How can a small protein grip a surface where greasy side chains lie among charged ones? This is the problem posed by a largely helical site on the STAS/SEC14 domain-containing protein from Pontibacter korlensis. Its leucines, valines and phenylalanine offer nonpolar surface to bury, while its aspartates, glutamates and lysine need either water or a polar partner.

The target sequence is: MLPSETTLSYHLDLARRTIFSGWRSQTESEAYRGGMLQVADLISKNHIEYWLYNASKFTAPDLSDQAWTLEVLGPLLAETELKKIAVLVPEDVFLQAVAEGVRSKAENIFYGKIIMENFLDQQSAEDWLLSGS

The starting design, a minibinder of 92 residues, is: DEDEEVFELELPNGRIIPVTKKEAKKFLRKFLEYASRNAVEPVFFDAFDLSNPADLEELLSIDFKKEYYYYDYYDYNLKEMAKSLIRSLLKQ

Modelled complex:
């Protein structure tokens, strides 16, 4: 069963072709994958170019979910109009290391089509995301 | 004090960040838990005292190779980061 909207929180700013997403609570694997697929669908259908993903309260997904993200979700996103992803990461050093690993591997999938950067601060993420390319 | 000592930790992108001894031990506990959750070979991190040099030496000897070769590729160099921190703690 795909996860419900109760775990994923998002809002769209269509004038700026931007989606903001995050999680209402700590999310299990099934809900994570379902929520991320929902975001990808929203990005595609609404011609979203900018995604601010708030993972600041999220623990690291299992390695299988990280692999799924890079190998399944990544290519789906590469088929959309998405240009930039700003990720709000946890302050925890271990979780920052995991997030940087994901960002580094995503470069191998996006080949410059989508630029992904990690941030500790909401304002910095928004400034970077919406400054244009 | 542990909170006042600073080690350098190299992230997967080559950036170097400062970490305290307390943060290094916290990283190691999370790494061991993470490795245990993602491994078919048991790693019993509860038995290790991160303030005990003998336990730290034993952790350095552990081969964290996993049946999940695919997931090992995605470990983002976490094993090497953990070993770097253990070596730093042993130099105290």
């Amino acid at each position: 069963m795909l996860p419900s909207e109760t775990t994923l929180s998002y809002h769209l700013d269509l004038a700026r072709r931007t989606i903001f997403s995050g999680w209402r609570s700590q999310t299990e694997s099934e809900a994570y994958r379902g929520g991320m697929l929902q975001v990808a669908d929203l990005i595609s259908k609404n011609h979203i170019e900018y995604w601010l993903y708030n993972a600041s309260k999220f623990t690291a997904p299992d390695l299988s979910d990280q692999a799924w993200t890079l190998e399944v979700l990544g290519p789906l996103l590469a088929e959309t109009e998405l240009k930039k992803i700003a990720v709000l990461v946890p302050e925890d050093v271990f979780l920052q290391a995991v997030a940087e690993g994901v960002r580094s591997k995503a470069e191998n999938i996006f080949y410059g089509k989508i630029i992904m950067e990690n941030f500790l601060d909401q304002q910095s993420a928004e400034d970077w995301l919406l400054s244009g390319s | 004090d542990e909170d006042e000592e600073v080690f350098e930790l190299e992230l997967p992108n080559g950036r170097i960040i400062p970490v305290t001894k307390k943060e290094a031990k916290k990283f190691l506990r999370k790494f061991l838990e993470y490795a245990s959750r993602n491994a078919v070979e048991p790693v019993f991190f509860d038995a290790f005292d991160l303030s005990n040099p003998a336990d730290l030496e034993e952790l350095l000897s552990i081969d964290f190779k996993k049946e999940y070769y695919y997931y090992d590729y995605y470990d983002y160099n976490l094993k090497e980061m953990a070993k770097s921190l253990i070596r730093s703690l042993l130099k105290q």

Every gain, loss or lack of change described here is a computational estimate, and the structures too are computed rather than measured. Each variant is made from the best design so far and compared with it. Residues belong to the binder unless identified as the target's.

What happens when loop residue Asn13 is changed to Ser? The edit is predicted to be helpful and is carried forward. Asn13 both hydrogen-bonds to and rests against target Glu100, whereas the smaller serine keeps just the hydrogen bond. Arg15 gains a salt bridge to the same glutamate, and Pro12 reaches target Ala97. The shorter side chain may give its neighbours room to settle.

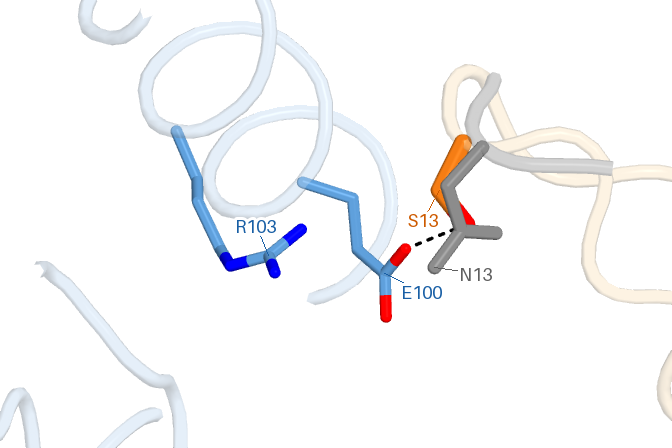
Asn13 to Ser is shown near target Glu100 and Arg103, with the old side chain gray, the new one orange and target residues blue. Each close-up shows one of several predicted models, with close polar atoms joined by dashes; the description keeps to bonds found in a majority of the models.

How does the design fare with Leu11 to Phe, Pro12 to Ala, Val19 to Ser and Phe27 to Val? This set is predicted to be very harmful and is dropped. Between them, the original residues cover target Val93, Phe94, Ala97, Glu100 and Gly101. The variant cannot be placed reliably on the target, so its contacts are unknown. Shrinking several nonpolar side chains at once may leave too little to cover that helix.

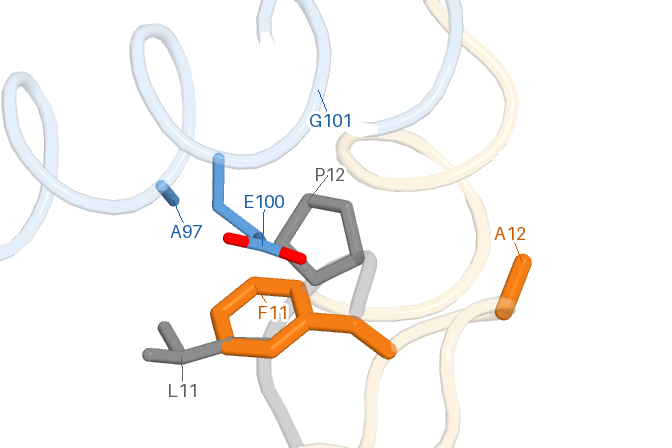
Leu11 to Phe and Pro12 to Ala appear beside target Ala97, Glu100 and Gly101.

What about Lys30 to Gly with Phe31 to Leu, both in the first helix? The pair is predicted to be severely harmful, and neither is kept. Both original residues lie against target Phe94, and Lys30 also touches target Asp92. No dependable complex emerges afterward. Glycine removes a side chain and may loosen the helix, while leucine gives up an aromatic ring.

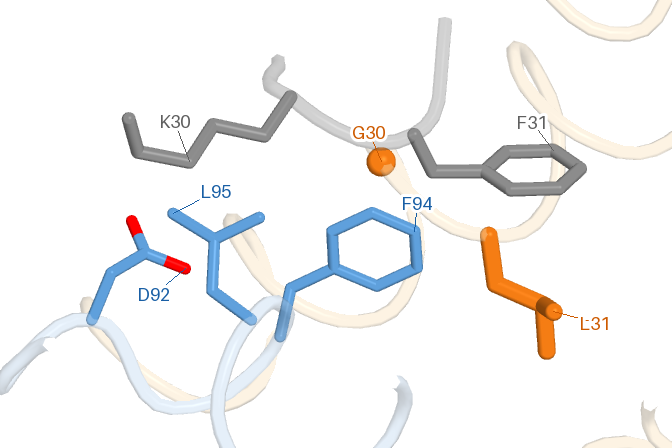
Lys30 to Gly and Phe31 to Leu are drawn with target Asp92, Phe94 and Leu95.

What follows from Phe7 to Ile, Leu11 to Phe, Glu23 to Gln and Tyr76 to Asp? Together they are predicted to be harmful and are set aside. Tyr76, in the fourth helix, hydrogen-bonds to target Gln66 and touches target Val98, Gly101, Val102 and Lys105; aspartate holds none of these. Phe11 adds target Gln96, but Pro12 loses its contacts. Either loss could matter, while positions 7 and 23 have no lasting contact before or after.

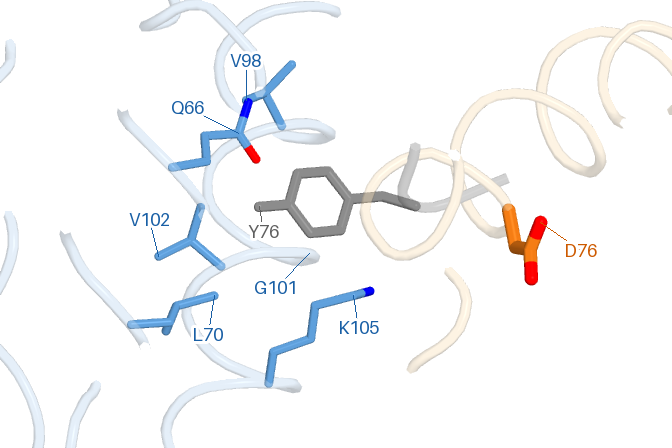
Tyr76 to Asp is shown among target Gln66, Val98, Gly101, Val102 and Lys105.

Does changing Asn77 to Asp in the fourth helix matter? It is predicted to be harmless, but brings no gain and is not adopted. Asparagine has no stable partner, and aspartate only grazes target Lys105, forming no salt bridge despite the opposite charges. Elsewhere, Tyr74 picks up target Gln66 as Tyr76 releases it.

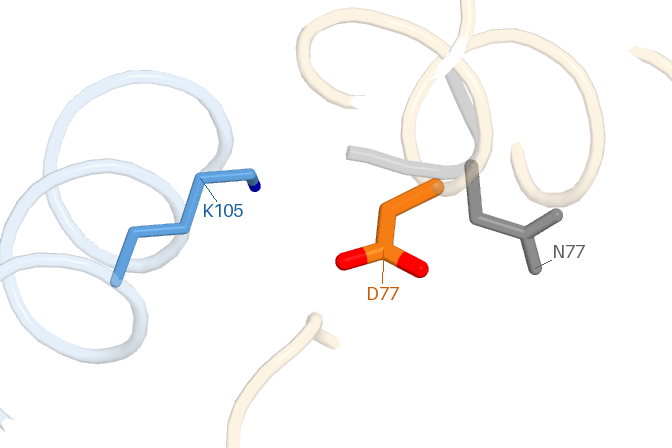
Asn77 to Asp appears with target Lys105.

What comes of Val19 to Trp, Phe31 to Ile, Tyr34 to Met and Tyr76 to Trp? The combination is predicted to be highly harmful and is discarded. Beforehand, Val19 meets target Val93, Phe31 and Tyr34 share target Phe94, and both tyrosines hydrogen-bond to target Gln66. The variant has no trustworthy bound arrangement. The bulky tryptophans may crowd the interface just as the other edits remove rings from it.

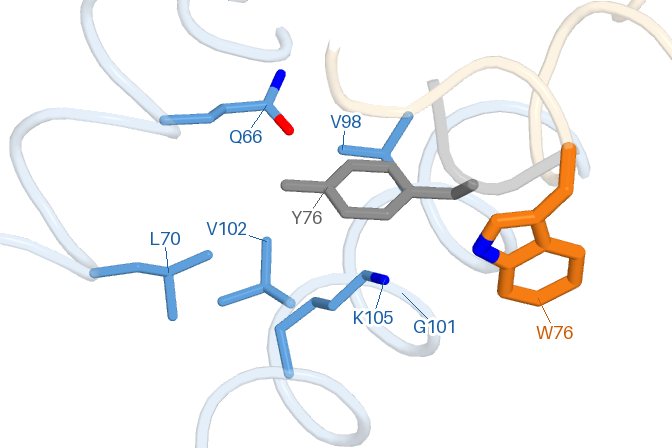
Tyr76 to Trp, laid onto the earlier design's pose, is shown near target Gln66, Val98, Val102 and Lys105.

How do Leu11 to Phe, Pro12 to Ala, Tyr34 to Phe and Asp75 to Ala work together? They are predicted to be helpful, and all four enter the best design so far. On the first strand, Phe11 keeps leucine's contacts with target Ala97 and Glu100 and adds target Gln96, while Ala12 gives up proline's contacts. Phe34 loses the hydrogen bond to target Gln66 but still covers target Leu63 and Phe94. Ala75 settles against that leucine, which aspartate only skimmed. Removing a charge beside nonpolar surface plausibly helps, though no edit is isolated.

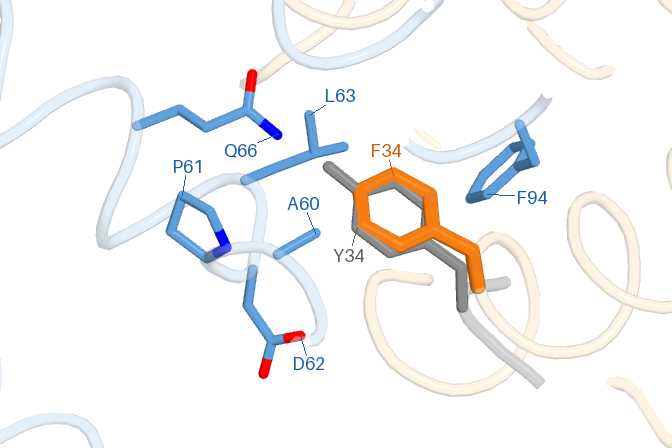
Tyr34 to Phe is drawn with target Asp62, Leu63, Gln66 and Phe94.

What is the effect of Arg15 to Gln with Tyr74 to Glu? This variant is predicted to be harmful, so both originals stay. On the second strand, Gln15 loses arginine's hydrogen bond to target Gln96 and salt bridge to target Glu100. Tyr74 spans target Ala67, Leu70, Glu71 and Lys105 and hydrogen-bonds to the glutamate, whereas Glu74 makes only glancing contacts. A carboxylate probably suits this partly greasy, partly acidic patch poorly.

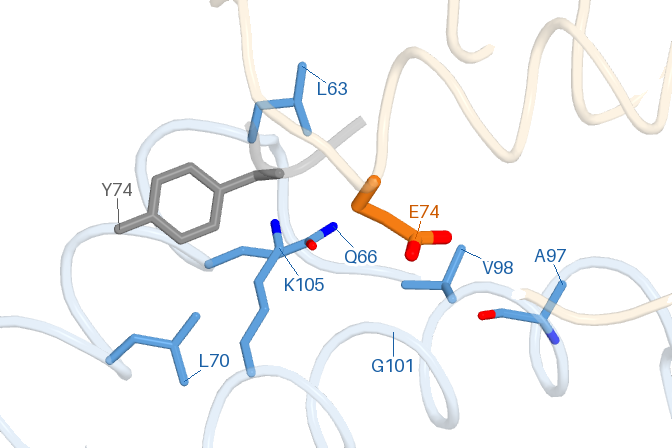
Tyr74 to Glu appears among target Gln66, Leu70, Val98, Gly101 and Lys105.

And Lys26 to Arg with Tyr68 to Leu? These edits are predicted to be harmless, leaving the best design so far unchanged. Either basic residue at position 26 merely brushes target Asp92. In the third helix, Leu68 touches target Leu63 as tyrosine does, suggesting that this contact needs no ring.

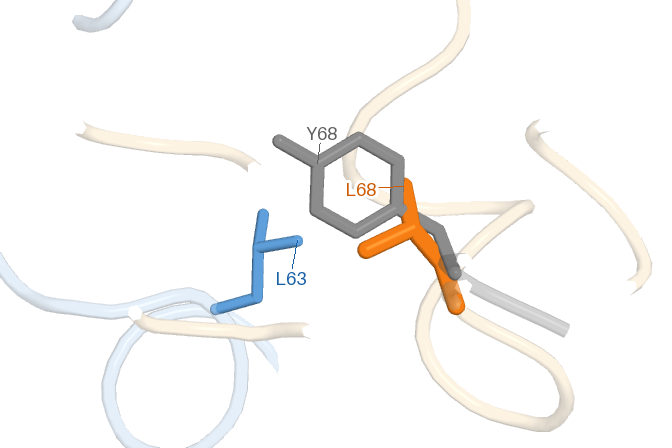
Tyr68 to Leu is shown beside target Leu63.

Where do Ile17 to Pro, Lys30 to Arg, Phe34 to His and Arg37 to Trp lead? They are predicted to be very harmful and go no further. Beforehand, Ile17 touches target Val93, Lys30 pairs with target Asp92, and Phe34 covers target Leu63 and Phe94; Arg37 has no steady partner. Without a reliable model of the new complex, reasons are tentative: proline may disrupt the second strand, and histidine brings polarity to a greasy contact.

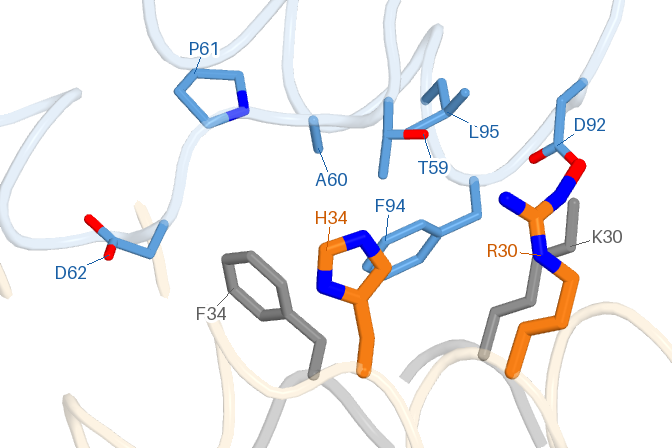
Phe34 to His and Lys30 to Arg are drawn near target Asp62, Asp92 and Phe94.

What results from Leu9 to Val, Tyr71 to Phe, Tyr73 to His and Asn77 to Ser? On balance the set is predicted to be harmless, and it is not retained. Val9 engages target Val93 more fully than leucine. Phe71 keeps target Leu63 but loses target Ser64 and Ala67, His73 loses a hydrogen bond to target Asn108, and Ser77 drops already faint contacts. A salt bridge from Lys26 to target Asp92 may help offset the losses.

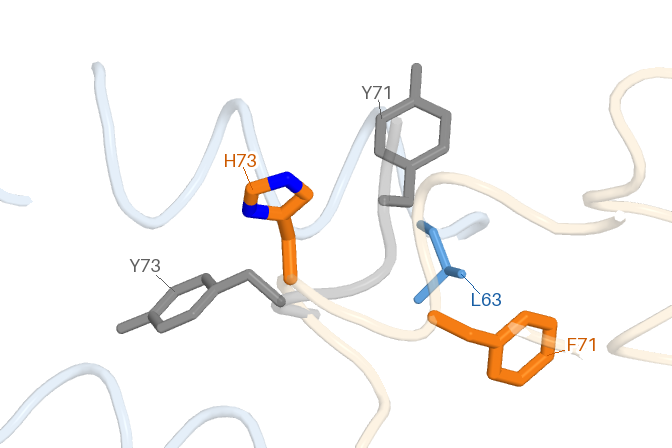
Tyr71 to Phe and Tyr73 to His appear with target Leu63, the old binder laid onto the new pose.

How does the binder respond to Phe27 to Thr and Asn77 to Trp? Predicted to be harmless but no improvement, the pair is left behind. In the first helix, Thr27 still reaches target Val93 and Phe94, losing only target Ala97, so a ring seems dispensable here. Trp77, for all its size, only skims target Lys105, much as asparagine does.

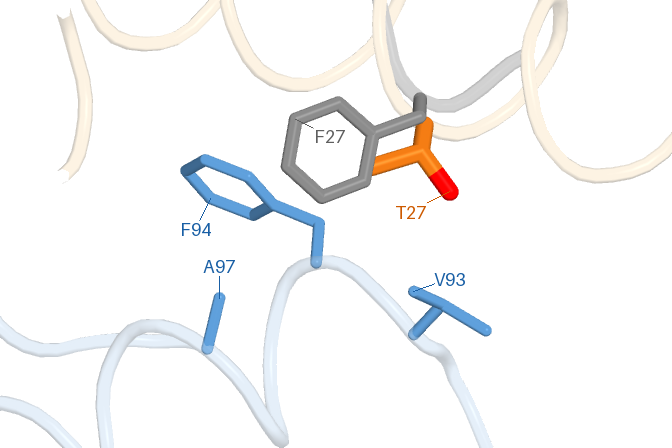
Phe27 to Thr is shown with target Val93, Phe94 and Ala97.

What if Tyr68 to Leu is paired with Tyr76 to Ser? The pairing is predicted to be helpful, and both edits are kept. Leu68 preserves the contact with target Leu63. Tyr76 by now has no steady contact, and serine in its place hydrogen-bonds to target Lys105. The backbone of Ser13 also gains a hydrogen bond to target Glu100. Since Leu68 earlier appeared in a neutral variant, Ser76 seems the likelier contributor, although it is not tested alone.

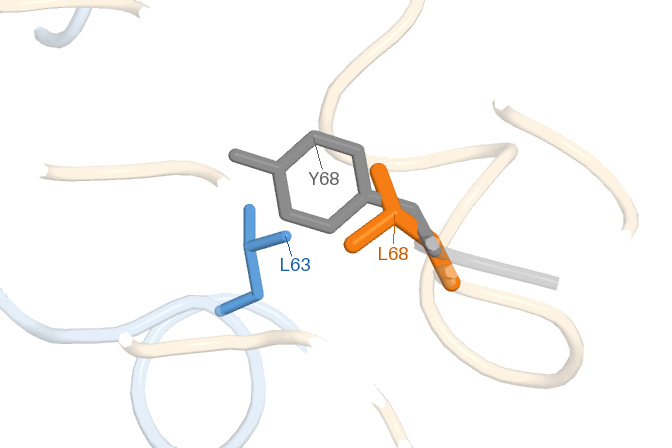
Tyr68 to Leu is drawn next to target Leu63.

What do Tyr73 to Trp and Asn77 to Tyr do in the fourth helix? They are predicted to be strongly harmful and are rejected. Trp73 stays against target Lys105 and adds target Gly101, but loses a backbone hydrogen bond to the lysine. Tyr77 adds a hydrogen bond to the backbone of target Ala97. These local contacts hardly explain the result. The larger rings may shift the binder, since Ser13 and Arg15 also lose hydrogen bonds.

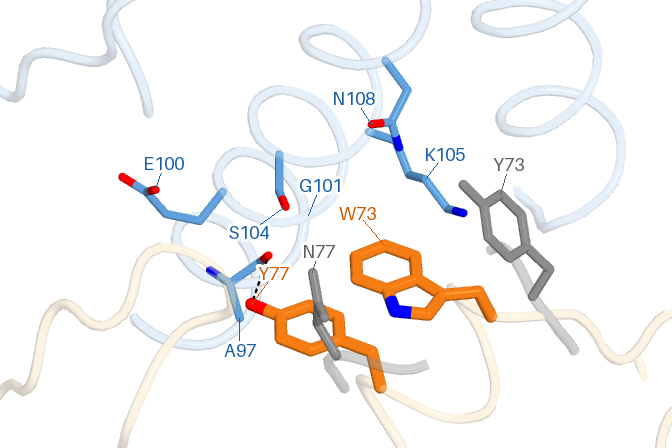
Asn77 to Tyr and Tyr73 to Trp appear along target Ala97, Gly101, Lys105 and Asn108.

How about two loop edits, Ala12 to Asp and Tyr69 to Gly? This variant is predicted to be helpful and becomes the best design so far. Position 12 moves its contact from target Glu100 to target Ser104, while position 69 has no consistent contact in either form. Neighbouring Tyr70 comes to rest against target Glu71, but Ser13 and Arg15 lose their polar links to target Glu100. The contacts do not clearly explain the gain; glycine may let its loop turn more comfortably.

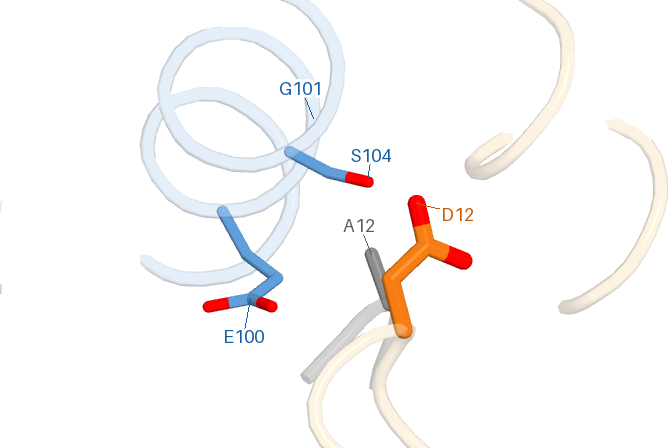
Ala12 to Asp is shown near target Glu100, Gly101 and Ser104.

What happens with Ser13 to Trp and Phe31 to Val? The two are predicted to be harmful together and are not carried forward. Trp13 leans on target Glu100, which serine only grazes, and Val31 still touches target Phe94. However, Asp12 leaves target Ser104, and Lys30 no longer lies against target Asp92. Added bulk in the loop or thinner coverage of the target's ring could be responsible.

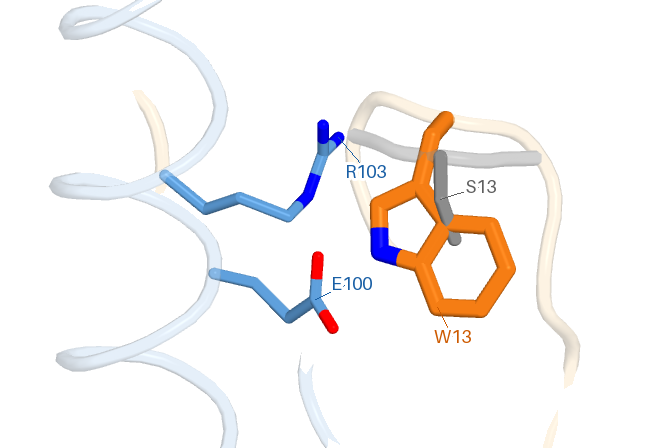
Ser13 to Trp is drawn with target Glu100 and Arg103.

How do Phe27 to Leu, Lys30 to Ala, Tyr71 to Arg and Leu78 to Met fare? As a group they are predicted to be very harmful, and none is kept. Leu27 and Met78 both lose target Ala97, Ala30 cannot form lysine's salt bridge to target Asp92, and Arg71 retains target Leu63 but not target Ser64 or Ala67. Similar losses at positions 27 and 71 were tolerated earlier, which points to the salt bridge, position 78 or the accumulated losses.

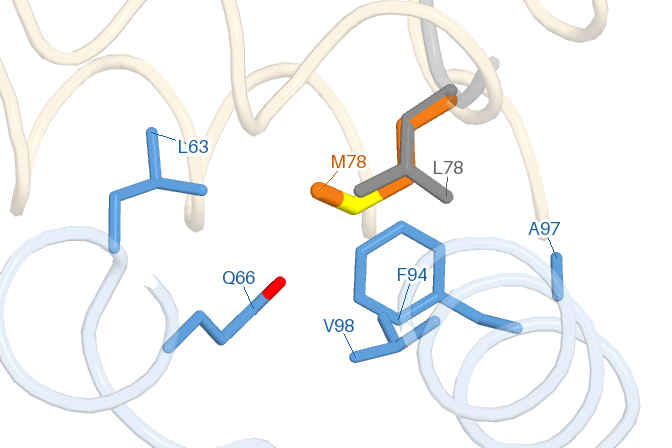
Leu78 to Met appears among target Phe94, Ala97 and Val98.

What comes of Phe11 to Tyr, Phe31 to Tyr, Leu68 to Trp and Tyr71 to Val? This combination is predicted to be severely harmful, so the best design so far stands. Tyr11 loses target Gln96, and Val71 loses target Ser64 and Ala67. Tyr31 remains on target Phe94 and Trp68 on target Leu63, but touching need not mean fitting: a hydroxyl can be costly to bury, and tryptophan may crowd its neighbours.

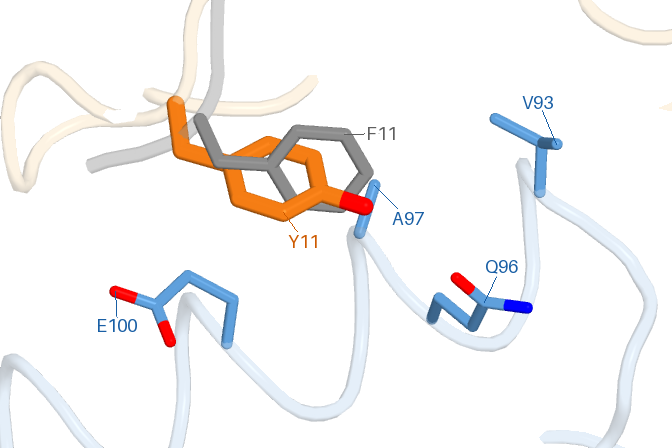
Phe11 to Tyr is shown beside target Val93, Gln96, Ala97 and Glu100.

The overall best design is predicted to be far better than the start. It carries Leu11 to Phe, Pro12 to Asp by way of Ala, Asn13 to Ser, Tyr34 to Phe, Tyr68 to Leu, Tyr69 to Gly, Asp75 to Ala and Tyr76 to Ser, and its interface is modelled with confidence.

Its sequence is: DEDEEVFELEFDSGRIIPVTKKEAKKFLRKFLEFASRNAVEPVFFDAFDLSNPADLEELLSIDFKKELGYYDYYASNLKEMAKSLIRSLLKQ

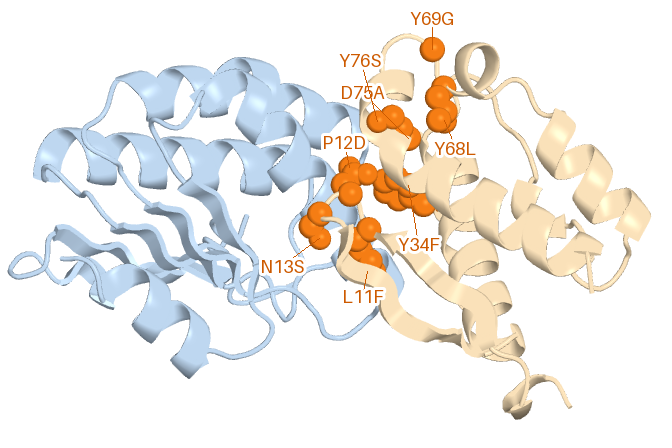
The whole final complex shows the target in pale blue and the binder in pale orange, with side chains that differ from the start as orange spheres.

Against this target, the predictions favor nonpolar coverage of its Leu63, Val93, Phe94 and Ala97. Phe27, Phe31, Phe34 and Leu78 gather around target Phe94, while Phe34, Leu68, Tyr71 and the small Ala75 surround target Leu63. Ile17 covers target Val93, Phe11 lies over target Ala97, and Tyr74 offers both a ring for packing and a hydrogen bond to target Glu71.

Around these contacts, the predictions favor matched polar partners: Lys30 for target Asp92, Arg37 for target Asp62, Arg15 for target Gln96 and Ser76 for target Lys105, along with a small serine at position 13. They discourage replacing Lys30 or Phe31, putting acids at positions 74 or 76, placing proline in the second strand, and enlarging several interface residues at once. These cautions come from grouped edits, so each is an inference about the individual position.